# Engineering a nanobody against a DUF3574 protein

The target was a DUF3574 domain-containing protein from Bacteroidota.

Target sequence: MKKNIYRILPVLFCIALASCATYQRSDLFFGRDIPDGGQVSEQQWKAFSDSVISHFFPEGYTEWNADGRWKDTKTKVTITEPTKVATFFGKPSKQRDVALDSIAQLYIRRFRQQSVLRSDSKTNVQFISKTQ

Starting nanobody, numbered sequentially along the chain: EVQLVESGGGLVQPGGSLTLSCAASGSSFSFNFMAWYRQAPGKKRELVAGIFLDGSTLYMDSVKGRFTISRDNAKNSVYLQMNSLRAEDTAVYYCAALRLSDDDASFYWGQGTLVTVSS

This is the structural model for those sequences.
Amino acid sequence: MKKNIYRILPVLFCIALASCATYQRSDLFFGRDIPDGGQVSEQQWKAFSDSVISHFFPEGYTEWNADGRWKDTKTKVTITEPTKVATFFGKPSKQRDVALDSIAQLYIRRFRQQSVLRSDSKTNVQFISKTQ
Amino acid sequence: EVQLVESGGGLVQPGGSLTLSCAASGSSFSFNFMAWYRQAPGKKRELVAGIFLDGSTLYMDSVKGRFTISRDNAKNSVYLQMNSLRAEDTAVYYCAALRLSDDDASFYWGQGTLVTVSS
């Protein structure tokens, strides 16, 4: 009779581990306006993405174009900034956090940015393959 | 041609210290980022510590407080002071350097230097 408790505990432990080991989606938002005028060009972005981002994430990532928008509180004008977004899926880890931080810090220094926004969310991931 | 040459690896007892050095040659420019990576047997290569051109640093959590990265821009060199060494620090350590310019974005790698922490 108490052996069923030990069978339940392994099942609950596996469920708890699966819940704690969920996949993470991370987005990095790269504003392309450069202080004192100019913008990060498509050529400059390609060099950064192909070298820096691909170095830290050789398994892959997705990038897309966006616009950052906000209202300047003094002038009341809406500002629009061209933005590159890179999206990364993976299991949370300290190595992954260091990689994401390194990418952001390299971009900030190269293009004199104040910051790179990082957004994280828990998610489920599966690759859907061709059926046989 | 850019070449990175590491030195300072060796055998050390737990709790001991080593200083790794890496000198870059064949470059007329400074690197935006220089770093130490390590690879233990059967494991993926991982970033240990990095240093930016402005001297700001980052560290893997497991080495914070024990390892110190520094650079000498005049010598195009990067150093890793490793203190309070543990068996899990045993690995081949690789120097890396990154150049970012309008026309180029390249990582350069050294040959590696073995660090063994064993009694």

All structures and effects on binding were computed rather than measured.

## Round 1: Ser56 to Tyr

Ser56, in the binder's CDR2, hydrogen-bonded to target Arg109 and was changed to Tyr. The predicted interaction gained strength over the starting design, and this variant became the reference, the design on which further edits were made.

Tyr56 lay against target Gln105 and Arg109, and binder Asp54 also packed against that arginine. The ring probably offered these long side chains a broader surface than serine could.

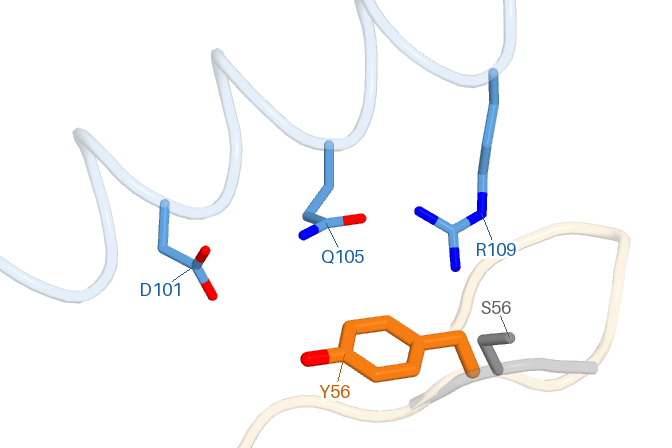
Ser56 to Tyr, with the old side chain in gray, the new one in orange, and target Asp101, Gln105 and Arg109 in blue. Dashes in these pictures mark polar contacts in a single prediction; only those that persist from model to model count as bonds in the text.

## Round 2: Phe107 to Leu

Phe107, in the binder's CDR3, rested against target His55 and was replaced by Leu. The variant was predicted to bind far worse than the reference and was discarded.

No reliable pose emerged, so contacts could not explain the loss. One possibility was that leucine, with neither a ring nor a polar group, made a poor partner for histidine.

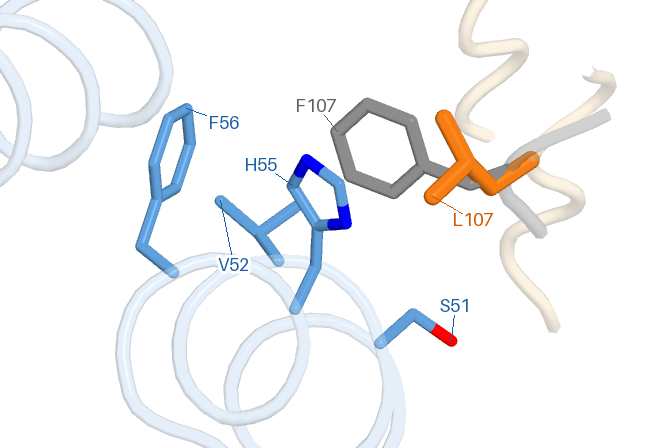
Phe107 to Leu, beside target Ser51, Val52, His55 and Phe56.

## Round 3: Tyr56 to Glu

Binder Tyr56, which leaned on target Gln105 and Arg109, was changed to Glu. The edit lowered the binder's modelled affinity, so Tyr stayed.

Glu56 formed a salt bridge with target Arg109, but the ring's packing disappeared, as did that of binder Asp54 against Arg109 and binder Leu58 against target Ser102. An added charge pair apparently did not repay the lost surface contact.

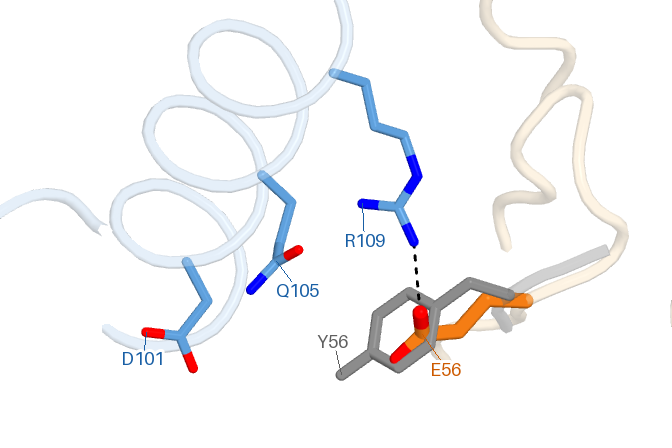
Tyr56 to Glu, near target Asp101, Gln105 and Arg109.

## Round 4: Leu100 to Ala

Leu100, in the binder's CDR3, nestled among target Phe48, Val52 and Arg110 and was shortened to Ala. The computed effect was a large reduction in binding relative to the reference, and the edit was dropped.

Ala100 only grazed target Arg110. A methyl group was probably too small to reach the hydrophobic patch that leucine had covered.

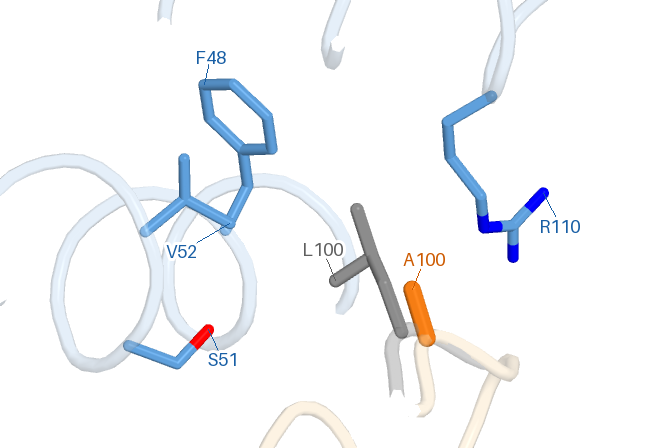
Leu100 to Ala, among target Phe48, Ser51, Val52 and Arg110.

## Round 5: Asp102 to Glu

Binder Asp102, in CDR3, made a hydrogen bond to target Gln44 and a salt bridge with target Arg110. Lengthening it to Glu was predicted to be a setback, and the reference stood.

Glu102 made only marginal contact with either partner, and binder Leu100 lost its packing against target Phe48. Since the charge was unchanged, the extra methylene probably placed the carboxylate poorly.

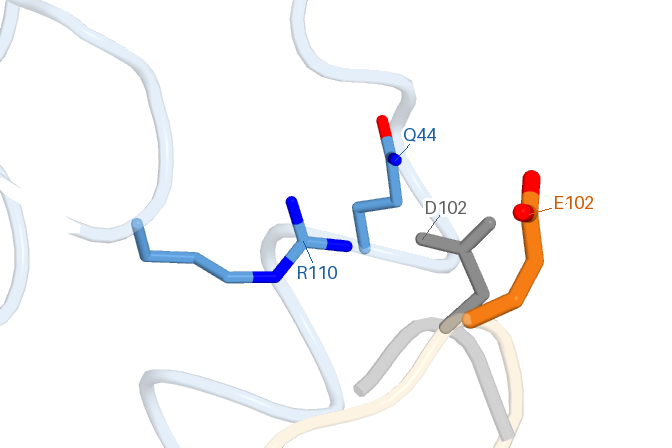
Asp102 to Glu, with target Gln44 and Arg110.

## Round 6: Asp103 to Ser

Binder Asp103, a CDR3 residue without lasting contact with the target, was changed to Ser. The modelled interaction kept roughly the strength of the reference, and the edit was not adopted.

Ser103 found no consistent partner either, which probably explained why removing the charge mattered so little.

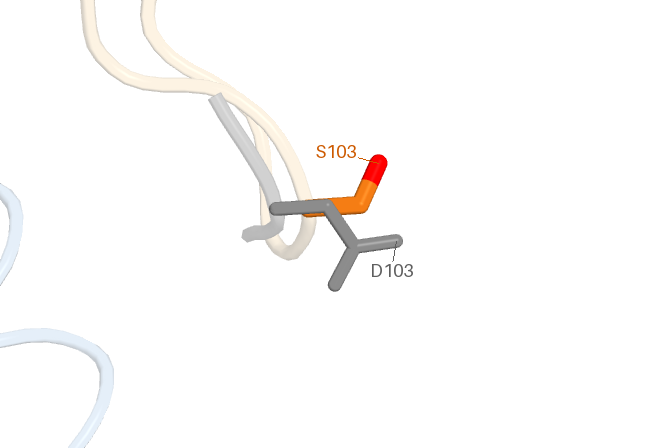
Asp103 to Ser, with no target residue near enough to be drawn.

## Round 7: Phe33 to Tyr

Phe33, in the binder's CDR1, sat against target Leu106 and was changed to Tyr. The variant was expected to bind the target better and became the reference.

Tyr33 kept the contact with target Leu106 and also reached target Phe56. No hydrogen bond to the target appeared, so the benefit probably came from more extensive packing.

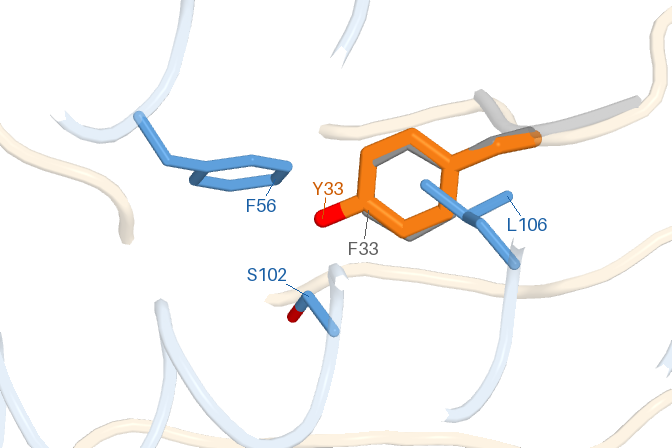
Phe33 to Tyr, beside target Phe56, Ser102 and Leu106.

## Round 8: Tyr56 to Trp

Binder Tyr56, which in this reference lay against target Arg109, was enlarged to Trp. The edit left the binder with a weaker predicted hold on the target and was rejected.

Trp56 scarcely met the arginine. An aromatic side chain alone was evidently insufficient, and the bulkier indole may have been unable to settle where tyrosine did.

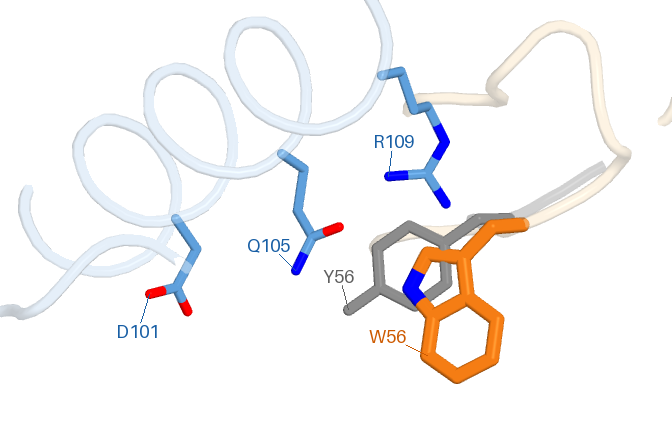
Tyr56 to Trp, near target Asp101, Gln105 and Arg109.

## Round 9: Phe107 to Asp

Binder Phe107, now in contact with target Ser51 and His55, was replaced by Asp. The effect on predicted binding was a large improvement, and the variant became the reference.

Asp107 stayed against target His55 and added a hydrogen bond to it. Binder Leu47, in the framework, gained a backbone hydrogen bond to target Gln95 and contact with target Val98. Binder Leu98 traded target Leu106 for His55, while binder Ala105 lost its packing against target Ala47.

Histidine can pair with both rings and hydrogen-bond acceptors. That might explain why Phe served better than Leu here, while a carboxylate served better still.

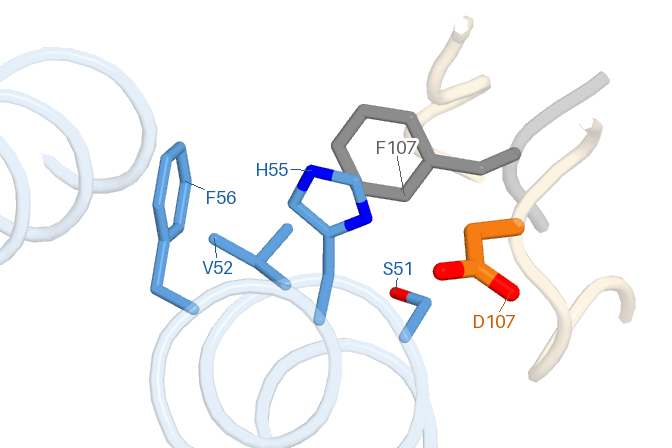
Phe107 to Asp, beside target Ser51, Val52, His55 and Phe56.

## Round 10: Phe52 to Val

Phe52, in the binder's CDR2, spanned target Ser102, Gln105, Leu106 and Arg109 along one face of a helix. Changing it to Val was computed to be a step backward, so Phe was retained.

Of these target residues, Val52 reached only Leu106 and Arg109. Binder Tyr56 picked up target Gln105, and binder Leu100 exchanged target Leu106 for Phe48, but these adjustments apparently could not replace the ring's coverage of the helix.

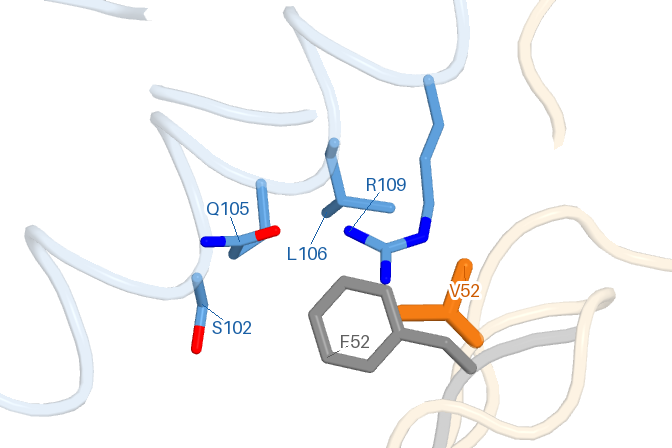
Phe52 to Val, with target Ser102, Gln105, Leu106 and Arg109.

## Round 11: Asp103 to Asn

Binder Asp103, which by now brushed target Gln43, was changed to Asn. The predicted interaction was about as strong as that of the reference, which stayed in place.

Asn103 packed more closely against target Gln43, but this contact seemed to contribute little.

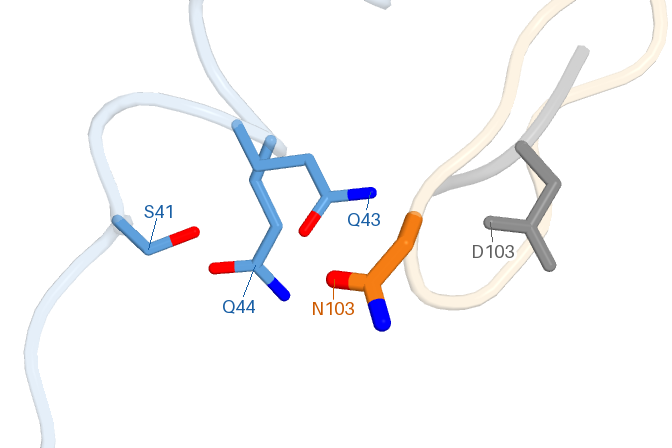
Asp103 to Asn, with the old binder overlaid on the new pose near target Ser41, Gln43 and Gln44.

## Round 12: Tyr33 to Phe, Asp102 to Arg, Ser106 to Asn and Asp107 to Leu

Four binder edits were combined: Tyr33 to Phe, Asp102 to Arg, Ser106 to Asn and Asp107 to Leu. Tyr33 had touched target Phe56 and Leu106, and Asp102 had met target Gln44 and paired with Arg110. Ser106, in CDR3, had skimmed target Ser51, and Asp107 had hydrogen-bonded to target His55. The variant was predicted to bind far worse than the reference, and none of its edits was kept.

Phe33 lost target Phe56, Arg102 lost the salt bridge, Asn106 had no stable partner, and Leu107 met target His55 without a hydrogen bond. Binder Leu47 lost its bond to target Gln95, and binder Met60 parted from target Lys94 and Gln95, although binder Tyr56, Leu98 and Asp103 gained packing. Charge repulsion at target Arg110 and the missing bond to His55 were plausible causes, but the effects could not be separated.

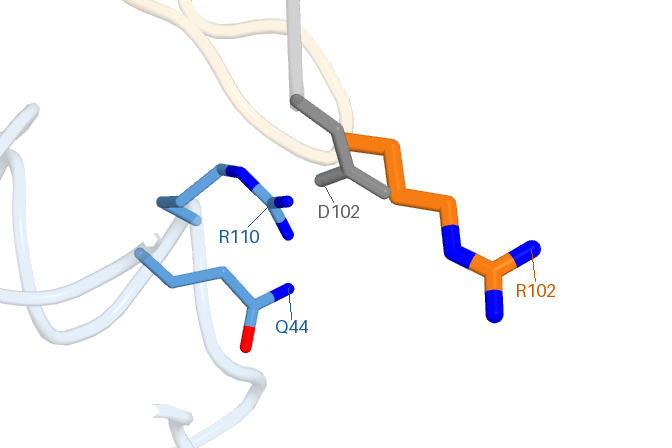
Asp102 to Arg, with the old binder overlaid on the new pose near target Gln44 and Arg110.

## Round 13: Leu98 to Ile

Leu98, in the binder's CDR3, lay against target Val52 and His55 and was changed to Ile. The edit made the binder's modelled affinity neither clearly higher nor lower, and Leu remained.

Ile98 kept both contacts and added target Ser51, while binder Leu100 regained target Phe48. The site seemed to accept either isomer, and the extra contacts brought no evident advantage.

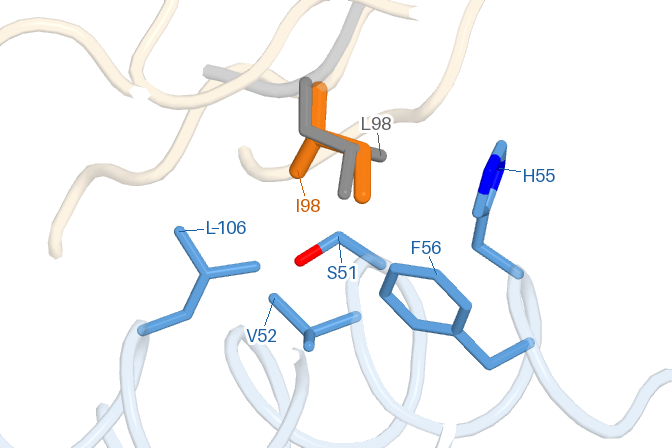
Leu98 to Ile, among target Ser51, Val52, His55, Phe56 and Leu106.

## Round 14: Leu100 to Pro

Binder Leu100, seated against target Val52, Leu106 and Arg110, was changed to Pro. The computed effect was to reduce binding relative to the reference, and the edit was set aside.

Pro100 kept target Val52 and made a backbone hydrogen bond to target Arg110, but no longer packed against that arginine or Leu106. Like alanine, proline probably lacked the reach to fill the site.

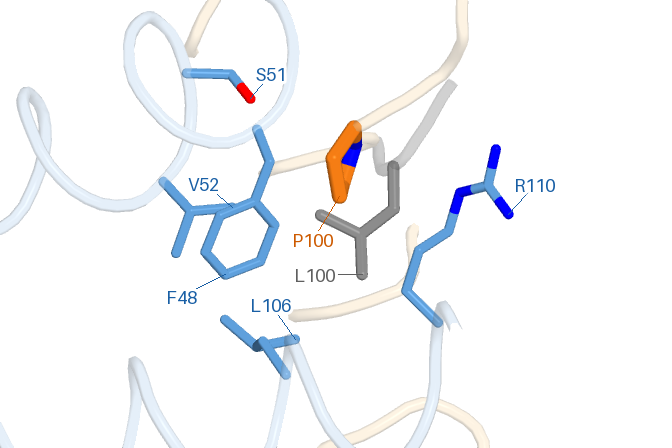
Leu100 to Pro, among target Phe48, Ser51, Val52, Leu106 and Arg110.

## Round 15: Ser28 to Thr, Leu58 to Val, Asp103 to Asn and Ser106 to Gly

The binder received Ser28 to Thr in CDR1, Leu58 to Val in CDR2, and Asp103 to Asn and Ser106 to Gly in CDR3. Ser28 had lacked a regular target partner, while Leu58 had rested on target Val98 and Ser102. Asp103 and Ser106 had lightly touched target Gln43 and Ser51, respectively. The combination was predicted to be an improvement and became the reference.

Thr28 still had no partner, Val58 kept only target Val98, and Gly106 remained in glancing contact with target Ser51. Asn103 now hydrogen-bonded to target Gln43, and binder Leu100 and Ala105 recovered target Phe48 and Ala47, respectively. Glycine may have let CDR3 settle differently, but no single edit could be credited, and Asn103 alone had made little difference.

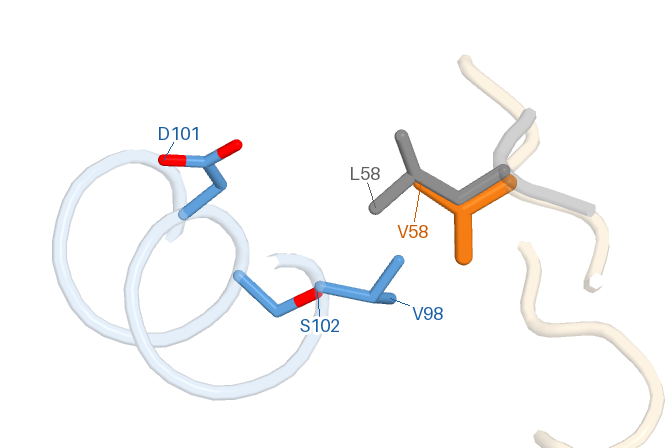
Leu58 to Val, near target Val98, Asp101 and Ser102.

## The resulting design and the target's preferences

The best design came from round 15 and was predicted to bind far better than the starting nanobody. It carried Ser28 to Thr, Phe33 to Tyr, Ser56 to Tyr, Leu58 to Val, Asp103 to Asn, Ser106 to Gly and Phe107 to Asp, and its interface was modelled with confidence.

Final sequence: EVQLVESGGGLVQPGGSLTLSCAASGSTFSFNYMAWYRQAPGKKRELVAGIFLDGYTVYMDSVKGRFTISRDNAKNSVYLQMNSLRAEDTAVYYCAALRLSDNDAGDYWGQGTLVTVSS

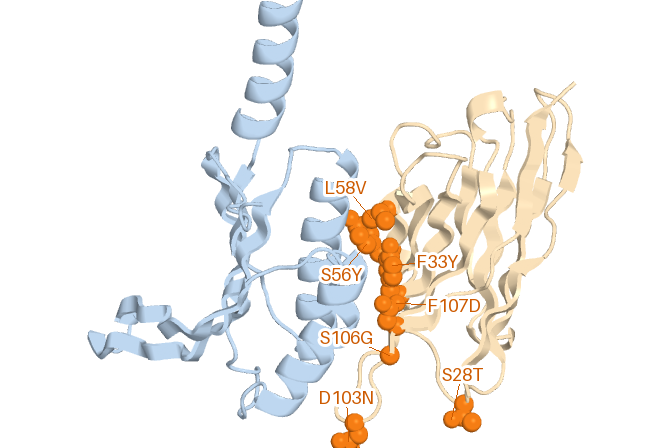
The final complex, with the target in pale blue, the binder in pale orange and the side chains that differ from the start as orange spheres.

The predictions favored aromatic binder residues along the target helix bearing Leu106 and Arg109: Tyr at 33, Phe at 52 and Tyr at 56. Around target Val52 they favored substantial aliphatic side chains, with Leu at binder position 100 and either Leu or Ile at 98. Short acidic side chains were preferred at binder position 102, facing target Gln44 and Arg110, and at 107, facing target His55, where Asp gave the largest predicted gain.

Other contacts were never tested by an edit. Binder Tyr37 and Trp109 also met target His55, binder Asp54 and Asp61 formed salt bridges with target Arg109 and Lys94, respectively, and binder Leu47 and Met60 engaged the region around target Gln95. Binder position 103 tolerated each small polar residue tried.

The predictions disfavored Val at binder position 52, Glu or Trp at 56, Pro at 100 and Glu at 102. Among single edits, they weighed most heavily against Ala at 100 and Leu at 107.